# Designing a minibinder against a bacterial helix-turn-helix protein

A leucine on one of the target's helices lies at the centre of this site, ringed by hydrophobic side chains from the starting binder. The target is a bacterial helix-turn-helix protein, and the binder is an 80-residue minibinder. Nothing here comes from a binding experiment: every structure and outcome is computed.

Target sequence: MNYSINDLIISFDEKNNTKENTAAAFRLLRYATGMNRKELSEYLHIPYNTMRDWEQGLRTMPPYVFELIFYKLSKENKFIHKK

Starting binder: GKKPKAVITDKGIIKLASGKTMTLKALISNKRLVRRFAEKVKEKAKKVKDYREESEAGEEIMEEALEEVVEEALEEEEEQ

Predicted complex (target, then binder):
Amino acid sequence: MNYSINDLIISFDEKNNTKENTAAAFRLLRYATGMNRKELSEYLHIPYNTMRDWEQGLRTMPPYVFELIFYKLSKENKFIHKK
Amino acid sequence: GKKPKAVITDKGIIKLASGKTMTLKALISNKRLVRRFAEKVKEKAKKVKDYREESEAGEEIMEEALEEVVEEALEEEEEQ
């Protein structure tokens, strides 16, 4: 399955996406890694509070940020939920 | 041991116990599916008194919601 960056960008248009939907998408992404917030923040070099605010729907993650995070995790084989 | 309802592979593929699959990317790129997933997690969390997202109960809720959303999405595709 081939994905282009353009396919992902349309999912996070602010008018059509709430902070809650973006938060749910990012929570699912972290769940897929099996990491807690601290571990993922250290892995991605993103401040813990920024990630917390994204997950709680207090801050809207820009669409390209989500796509880059997803790409990095996929390429580095980090989607391993062990439970 | 109990067989998990849904697992996510290192390639980002969601595999259901039924053998059905959907990519993680396809799910999270679809705003309707993400909204449905959020709704299911919220509904299931109401049944747990001291709900915490990183607890065992929180992980079970995520697994169950994931299975249900993927099943619904695949059924909708077949009906269209």

That leucine is target L28, and binder L24, L27, I28, F37 and M62 gather around it. Each candidate edits the current lead, meaning the best binder so far, which stays in place unless a candidate improves on it.

## Helix 1 and the start of helix 2

What does A26G do in binder helix 1?

Result: The edit is predicted to be tolerated, but is not carried forward. Binder A26 only grazes target Y3, and glycine makes no lasting contact, so the lost methyl group appears to contribute little.

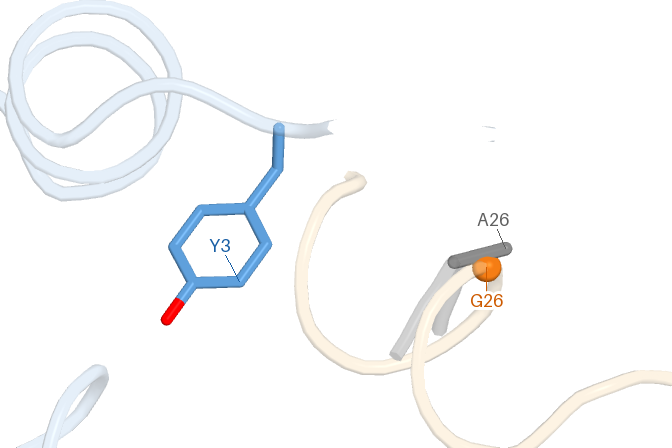
A26G beside target Y3, with the old side chain gray, the new one orange and target residues blue. Each close-up shows one of several predicted models, with close polar atoms joined by dashes; the text goes by what most predictions agree on, which may be fewer bonds.

How does L24Y, in the same helix, fare?

Result: This candidate is predicted to bind more weakly. Binder L24 nestles against target L28, F70 and F79, whereas the tyrosine version cannot be placed reliably. A larger ring with a polar tip probably suits this hydrophobic patch less well.

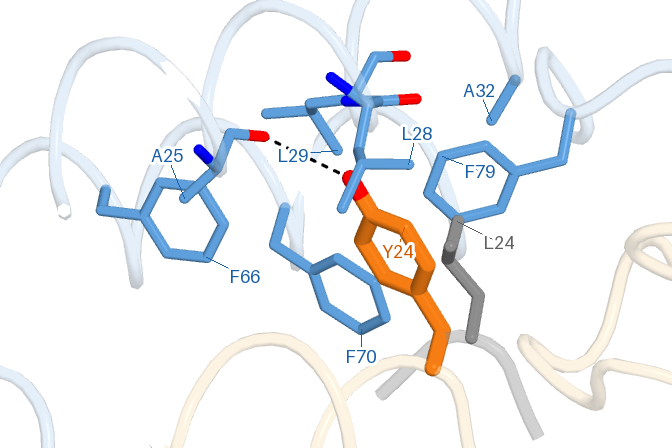
L24Y with target A25, L28, L29, A32, F66, F70 and F79.

What follows from K31P, at the start of binder helix 2?

Result: The edit is predicted to stabilize the complex, and it enters the current lead. Lysine rests against target N16; proline keeps that contact and adds target F12. Binder I28 also reaches target A25, and binder E53 pairs with target R30. Proline often suits a helix's first turn, where its rigid ring may steady the binder.

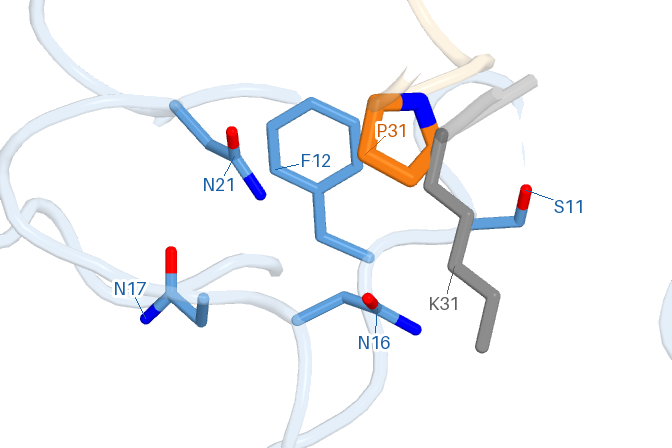
K31P with target S11, F12, N16, N17 and N21.

Does P4S, in the binder's opening loop, matter?

Result: The modelled interaction gets weaker. Neither residue holds a target contact. Elsewhere, binder I28 leaves target A25, while gains include a hydrogen bond from binder S29 to the backbone of target I9. These mixed shifts do not explain the outcome.

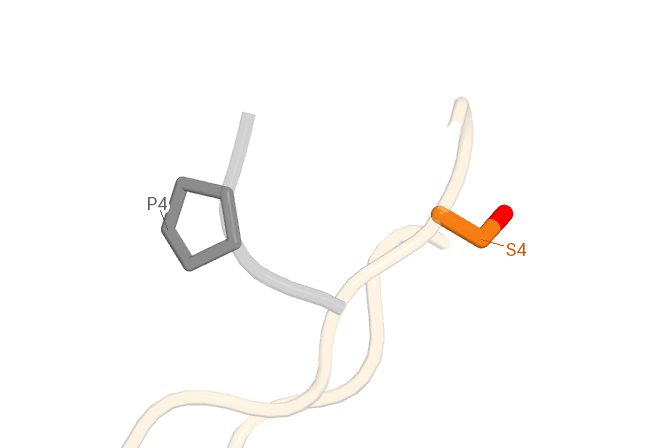
P4S, with the old binder laid onto the new pose and no target residue close enough to draw.

Back in helix 1, what does L24K do?

Result: The candidate is far less likely to bind, by the model. No dependable arrangement replaces the one in which leucine meets target L28, F70 and F79. Burying a charge there is presumably even costlier than accommodating tyrosine.

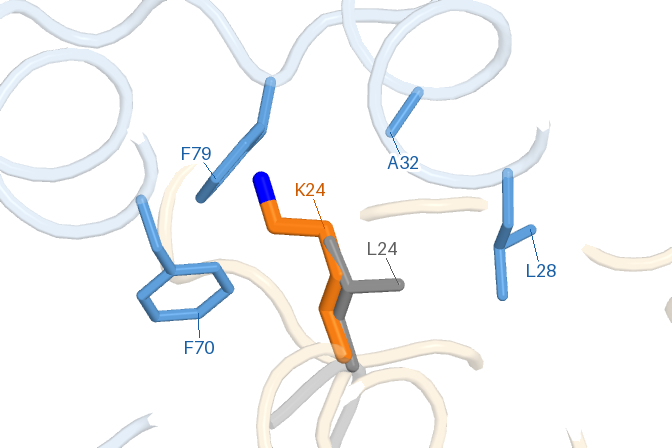
L24K laid onto the earlier pose, with target L28, A32, F70 and F79.

## The central helical face and nearby loops

What happens when R35K and F37Y in helix 2 join E63S in helix 3?

Result: Together they are predicted to destabilize the complex. Tyrosine lies against target L28 as phenylalanine does, and binder positions 35 and 63 still only brush target N21 and Y31, respectively. Binder I28 loses target A25 and L29, which suggests looser central packing, though no single edit can be blamed.

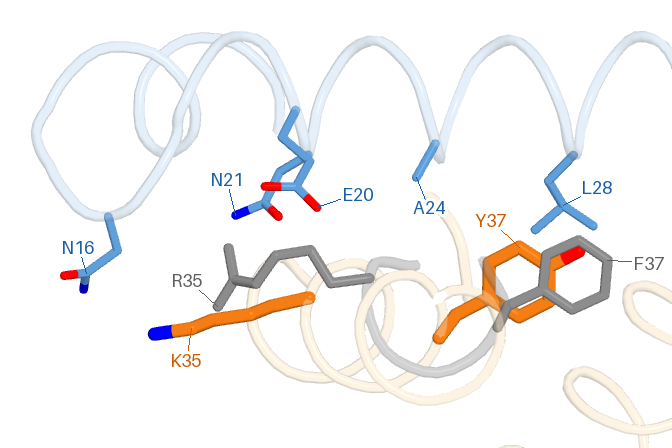
F37Y and R35K with target N16, E20, N21, A24 and L28.

How does I28W in helix 1 combine with R35K and F37M in helix 2?

Result: The combination is predicted to be damaging. Binder I28 contacts target A25, L28, L29, F66 and F70. Tryptophan keeps the phenylalanines but trades the rest for target L8, F12 and E67, plus a backbone hydrogen bond to target S11.

Binder M37 merely skims target A24 and L28, binder K35 stays marginal, and binder P31 and V34 lose packing. The bulky ring may displace helix 2, but the edits' effects cannot be separated.

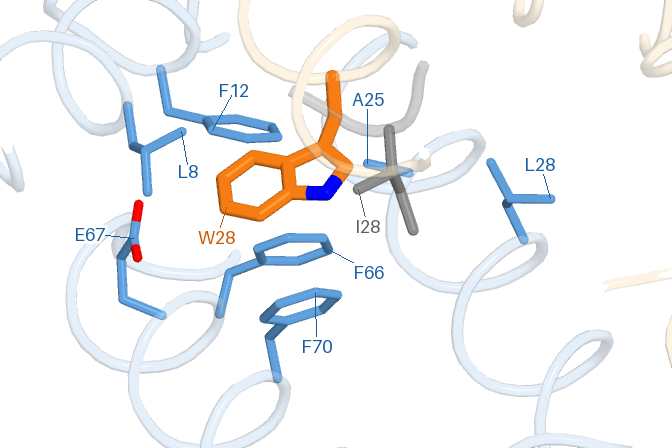
I28W with target L8, F12, A25, L28, F66, E67 and F70.

What is the effect of V34S in helix 2?

Result: Weaker binding is predicted. Valine fits against target F12, A24 and A25, while serine retains only the alanines. Binder L24 also shifts from target L28 to target A32. A small polar group probably covers this nonpolar surface less well than branched valine.

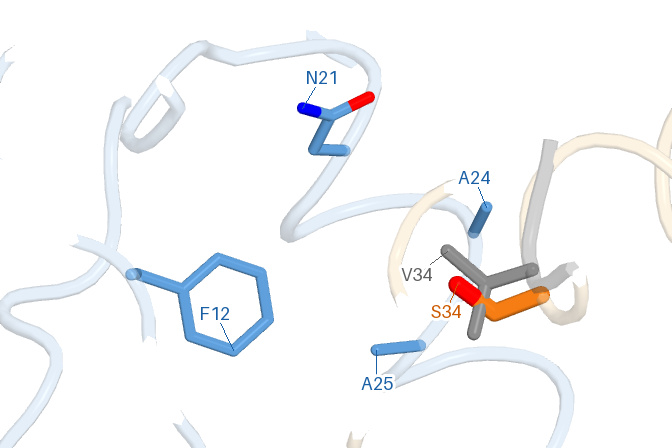
V34S with target F12, N21, A24 and A25.

What about E53W, in the loop before helix 3?

Result: By the model, this candidate is less likely to bind. Glutamate forms a salt bridge with target R30, despite the like charge of target E55 nearby. Tryptophan instead leans on target R27, and binder L27, I28 and P31 each lose some packing. The new contact apparently does not repay those losses.

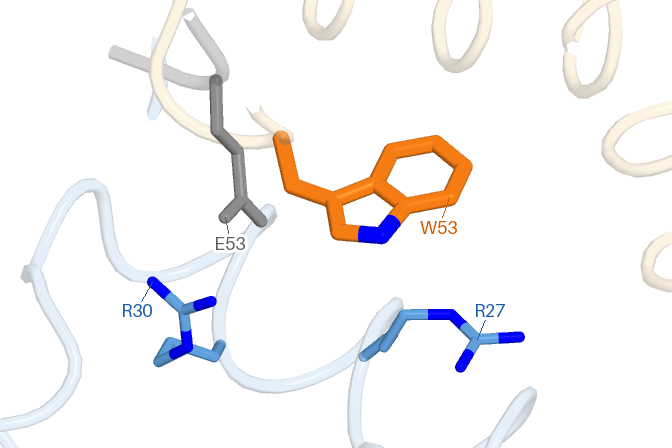
E53W with target R27 and R30.

How does I28Y fare on its own in helix 1?

Result: The modelled interaction is essentially unchanged, and the current lead keeps isoleucine. Tyrosine preserves packing with target A25, L28, F66 and F70, adds target I9 and I10, and hydrogen-bonds to the backbone of target A25 and L29. Binder P31 and V34 lose contacts, however, so gains and losses may cancel.

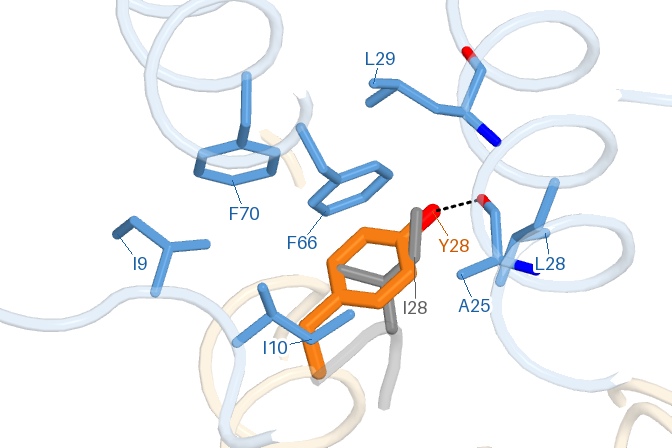
I28Y with target I9, I10, A25, L28, L29, F66 and F70.

What comes of G12Y in strand 2, N30W in a loop and E63L in helix 3?

Result: The set is predicted to destabilize the complex severely. The original residues lightly touch target F79, F12 and Y31, respectively, and the edited binder has no trustworthy placement. Larger side chains might crowd the interface or disturb the fold, but the cause is unresolved.

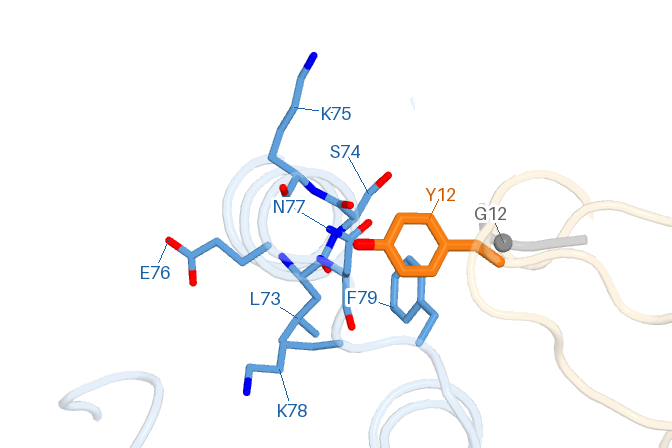
G12Y laid onto the earlier pose, with target residues L73 through F79.

What does F37G do in helix 2?

Result: The candidate is predicted to bind more weakly. Phenylalanine covers part of target L28, which glycine cannot reach. A new backbone hydrogen bond between binder I8 and target H81 seems insufficient compensation, and glycine may also loosen the helix.

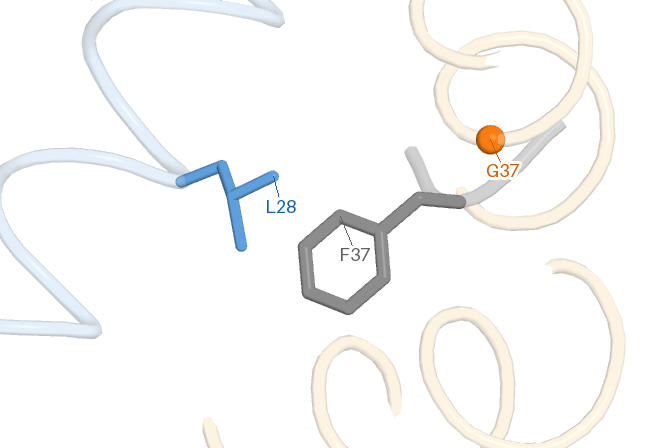
F37G with target L28.

How does the complex respond to L27E in helix 1?

Result: The edit is predicted to be damaging. Glutamate still meets target L28, but binder I28 and P31 lose target A25 and F12, respectively. A carboxylate is probably a poor neighbour for the target's leucine: keeping a contact does not mean keeping its chemistry.

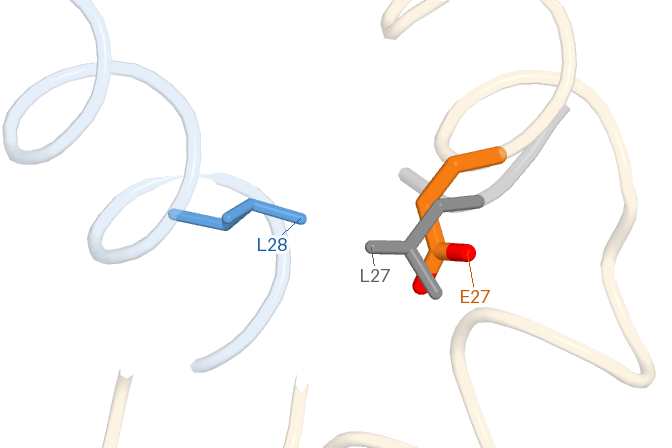
L27E with target L28.

## The rim and helix 3

What happens with V41E, further along helix 2?

Result: Tighter binding is predicted, and V41E joins K31P in the current lead. Valine has no stable target partner, whereas the longer, negative glutamate forms a salt bridge with target R27. This pairing plausibly drives the gain, alongside new hydrogen bonds from binder R35 to target N16 and binder E53 to target Q56. Binder I28 and V34 give up some packing.

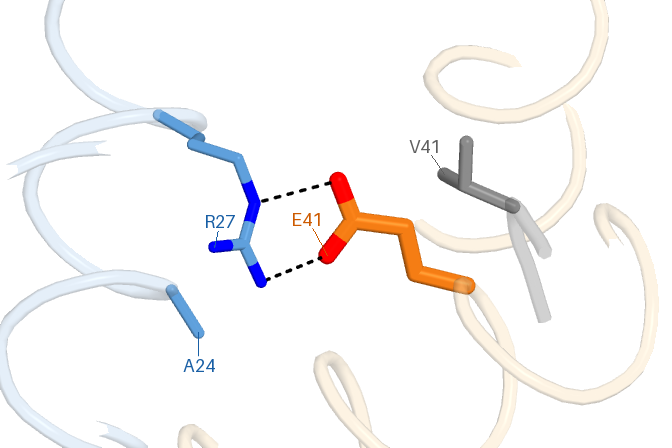
V41E with target A24 and R27.

Does L74A, late in helix 3, change anything?

Result: Predicted binding stays about level, and the edit is not kept. Neither side chain engages the target. The hydrogen bond from binder R35 to target N16 disappears, suggesting that it is dispensable.

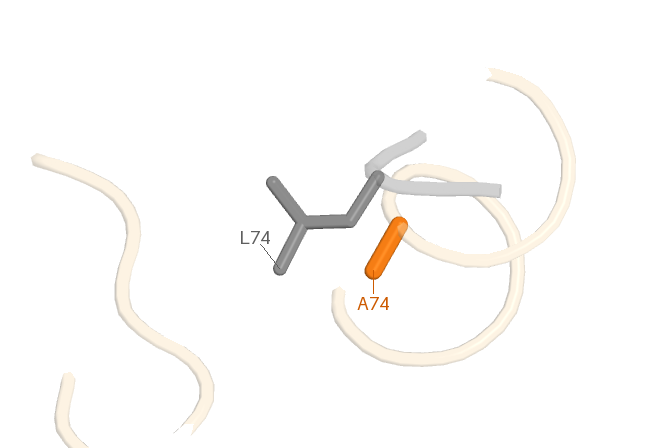
L74A, with no target residue close enough to draw.

What do K15I in strand 2 and G58A and E77A in helix 3 do together?

Result: They are predicted to be advantageous, and all enter the current lead. None of these positions holds a target contact before or after. Elsewhere, binder I8 gains a backbone hydrogen bond with target H81 and binder E54 a salt bridge with target R37, while binder M62 leaves target L28.

Alanine favors helices and isoleucine favors strands, so a firmer binder fold is one possible reason. No edit can be credited alone.

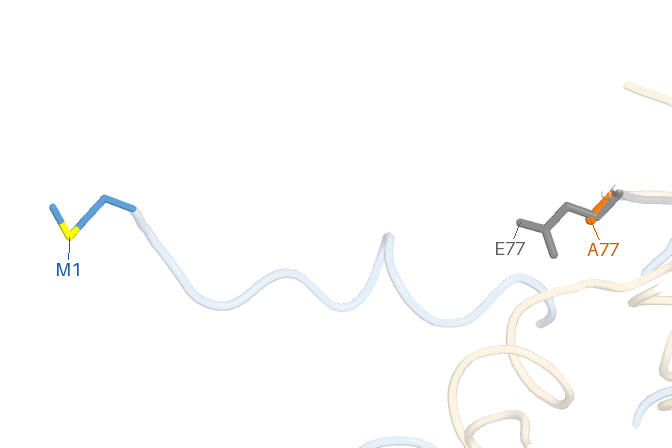
E77A with target M1.

What is the effect of E67V in helix 3?

Result: It is predicted to be tolerated, leaving the current lead as it is. Neither residue settles against the target, and a new salt bridge between binder E54 and target R30 brings no evident benefit.

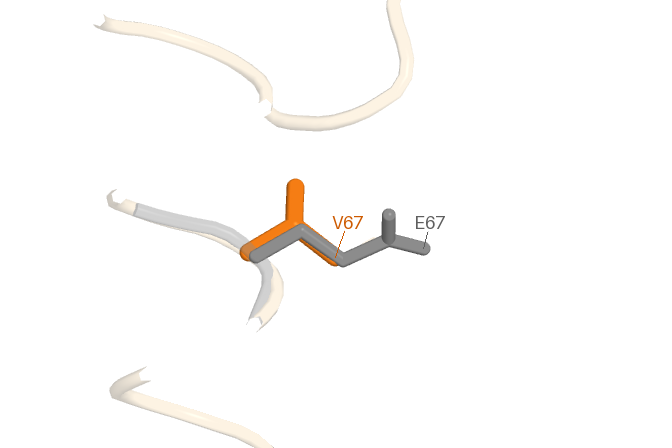
E67V, with no target residue near enough to show.

How does K25L in helix 1 fare with M62R and L66R in helix 3?

Result: The modelled interaction gets much weaker. In the current lead, binder K25 pairs with target D7 and lies along target F70, binder M62 meets target R27 and Y31, and binder L66 grazes target L28 and Y31. The candidate yields no reliable complex. Removing a salt bridge and adding positive charges near target R27 and L28 could both contribute.

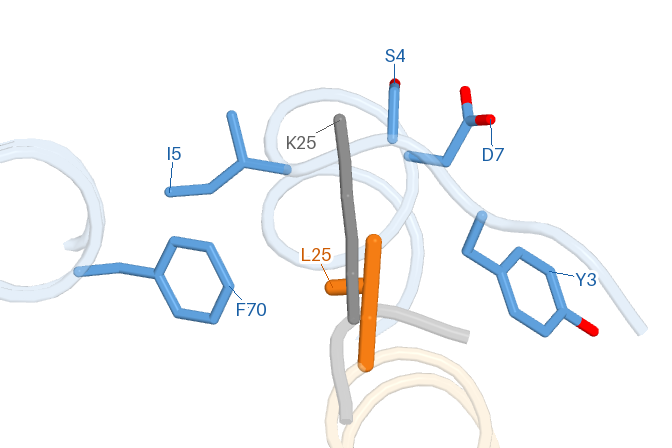
K25L with target Y3, S4, I5, D7 and F70.

## The whole interface

The best design overall carries K15I, K31P, V41E, G58A and E77A. It is predicted to bind far more tightly than the starting binder, and its interface is modelled with confidence.

Final binder: GKKPKAVITDKGIIILASGKTMTLKALISNPRLVRRFAEKEKEKAKKVKDYREESEAAEEIMEEALEEVVEEALEEAEEQ

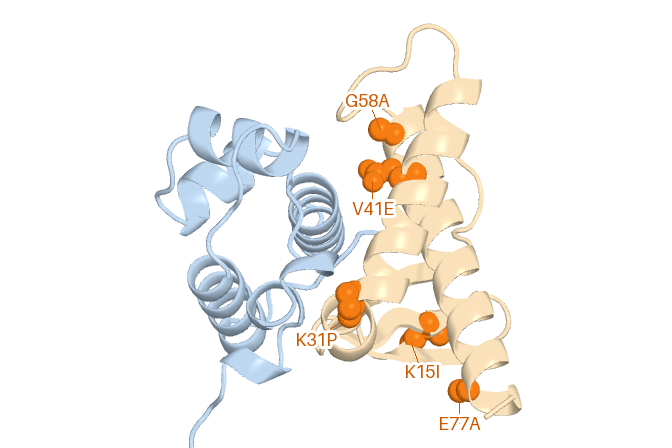
The final complex, with the target pale blue, the binder pale orange and side chains that differ from the start as orange spheres.

The predictions favor a hydrophobic centre over target A25, L28, F66, F70 and F79. On the binder, that means leucine at 24 and 27, valine at 34 and a substantial nonpolar side chain such as phenylalanine at 37. Position 28 accepts isoleucine or tyrosine, and proline is preferred to lysine at 31.

Around that centre, they favor acidic binder residues facing target arginines: E41 at target R27, and E53 at target R30 or R37. The final model also pairs binder E54 with target R37 and binder K25 with target D7, and links the backbones of binder I8 and D10 to target H81 and F79, although no candidate tests these individually.

The predictions argue against charged or small polar groups in the hydrophobic centre, and against binder tyrosine at 24, glycine at 37, tryptophan at 53 or serine at 4. Adding several bulky residues or arginines at once near the interface also calls for caution.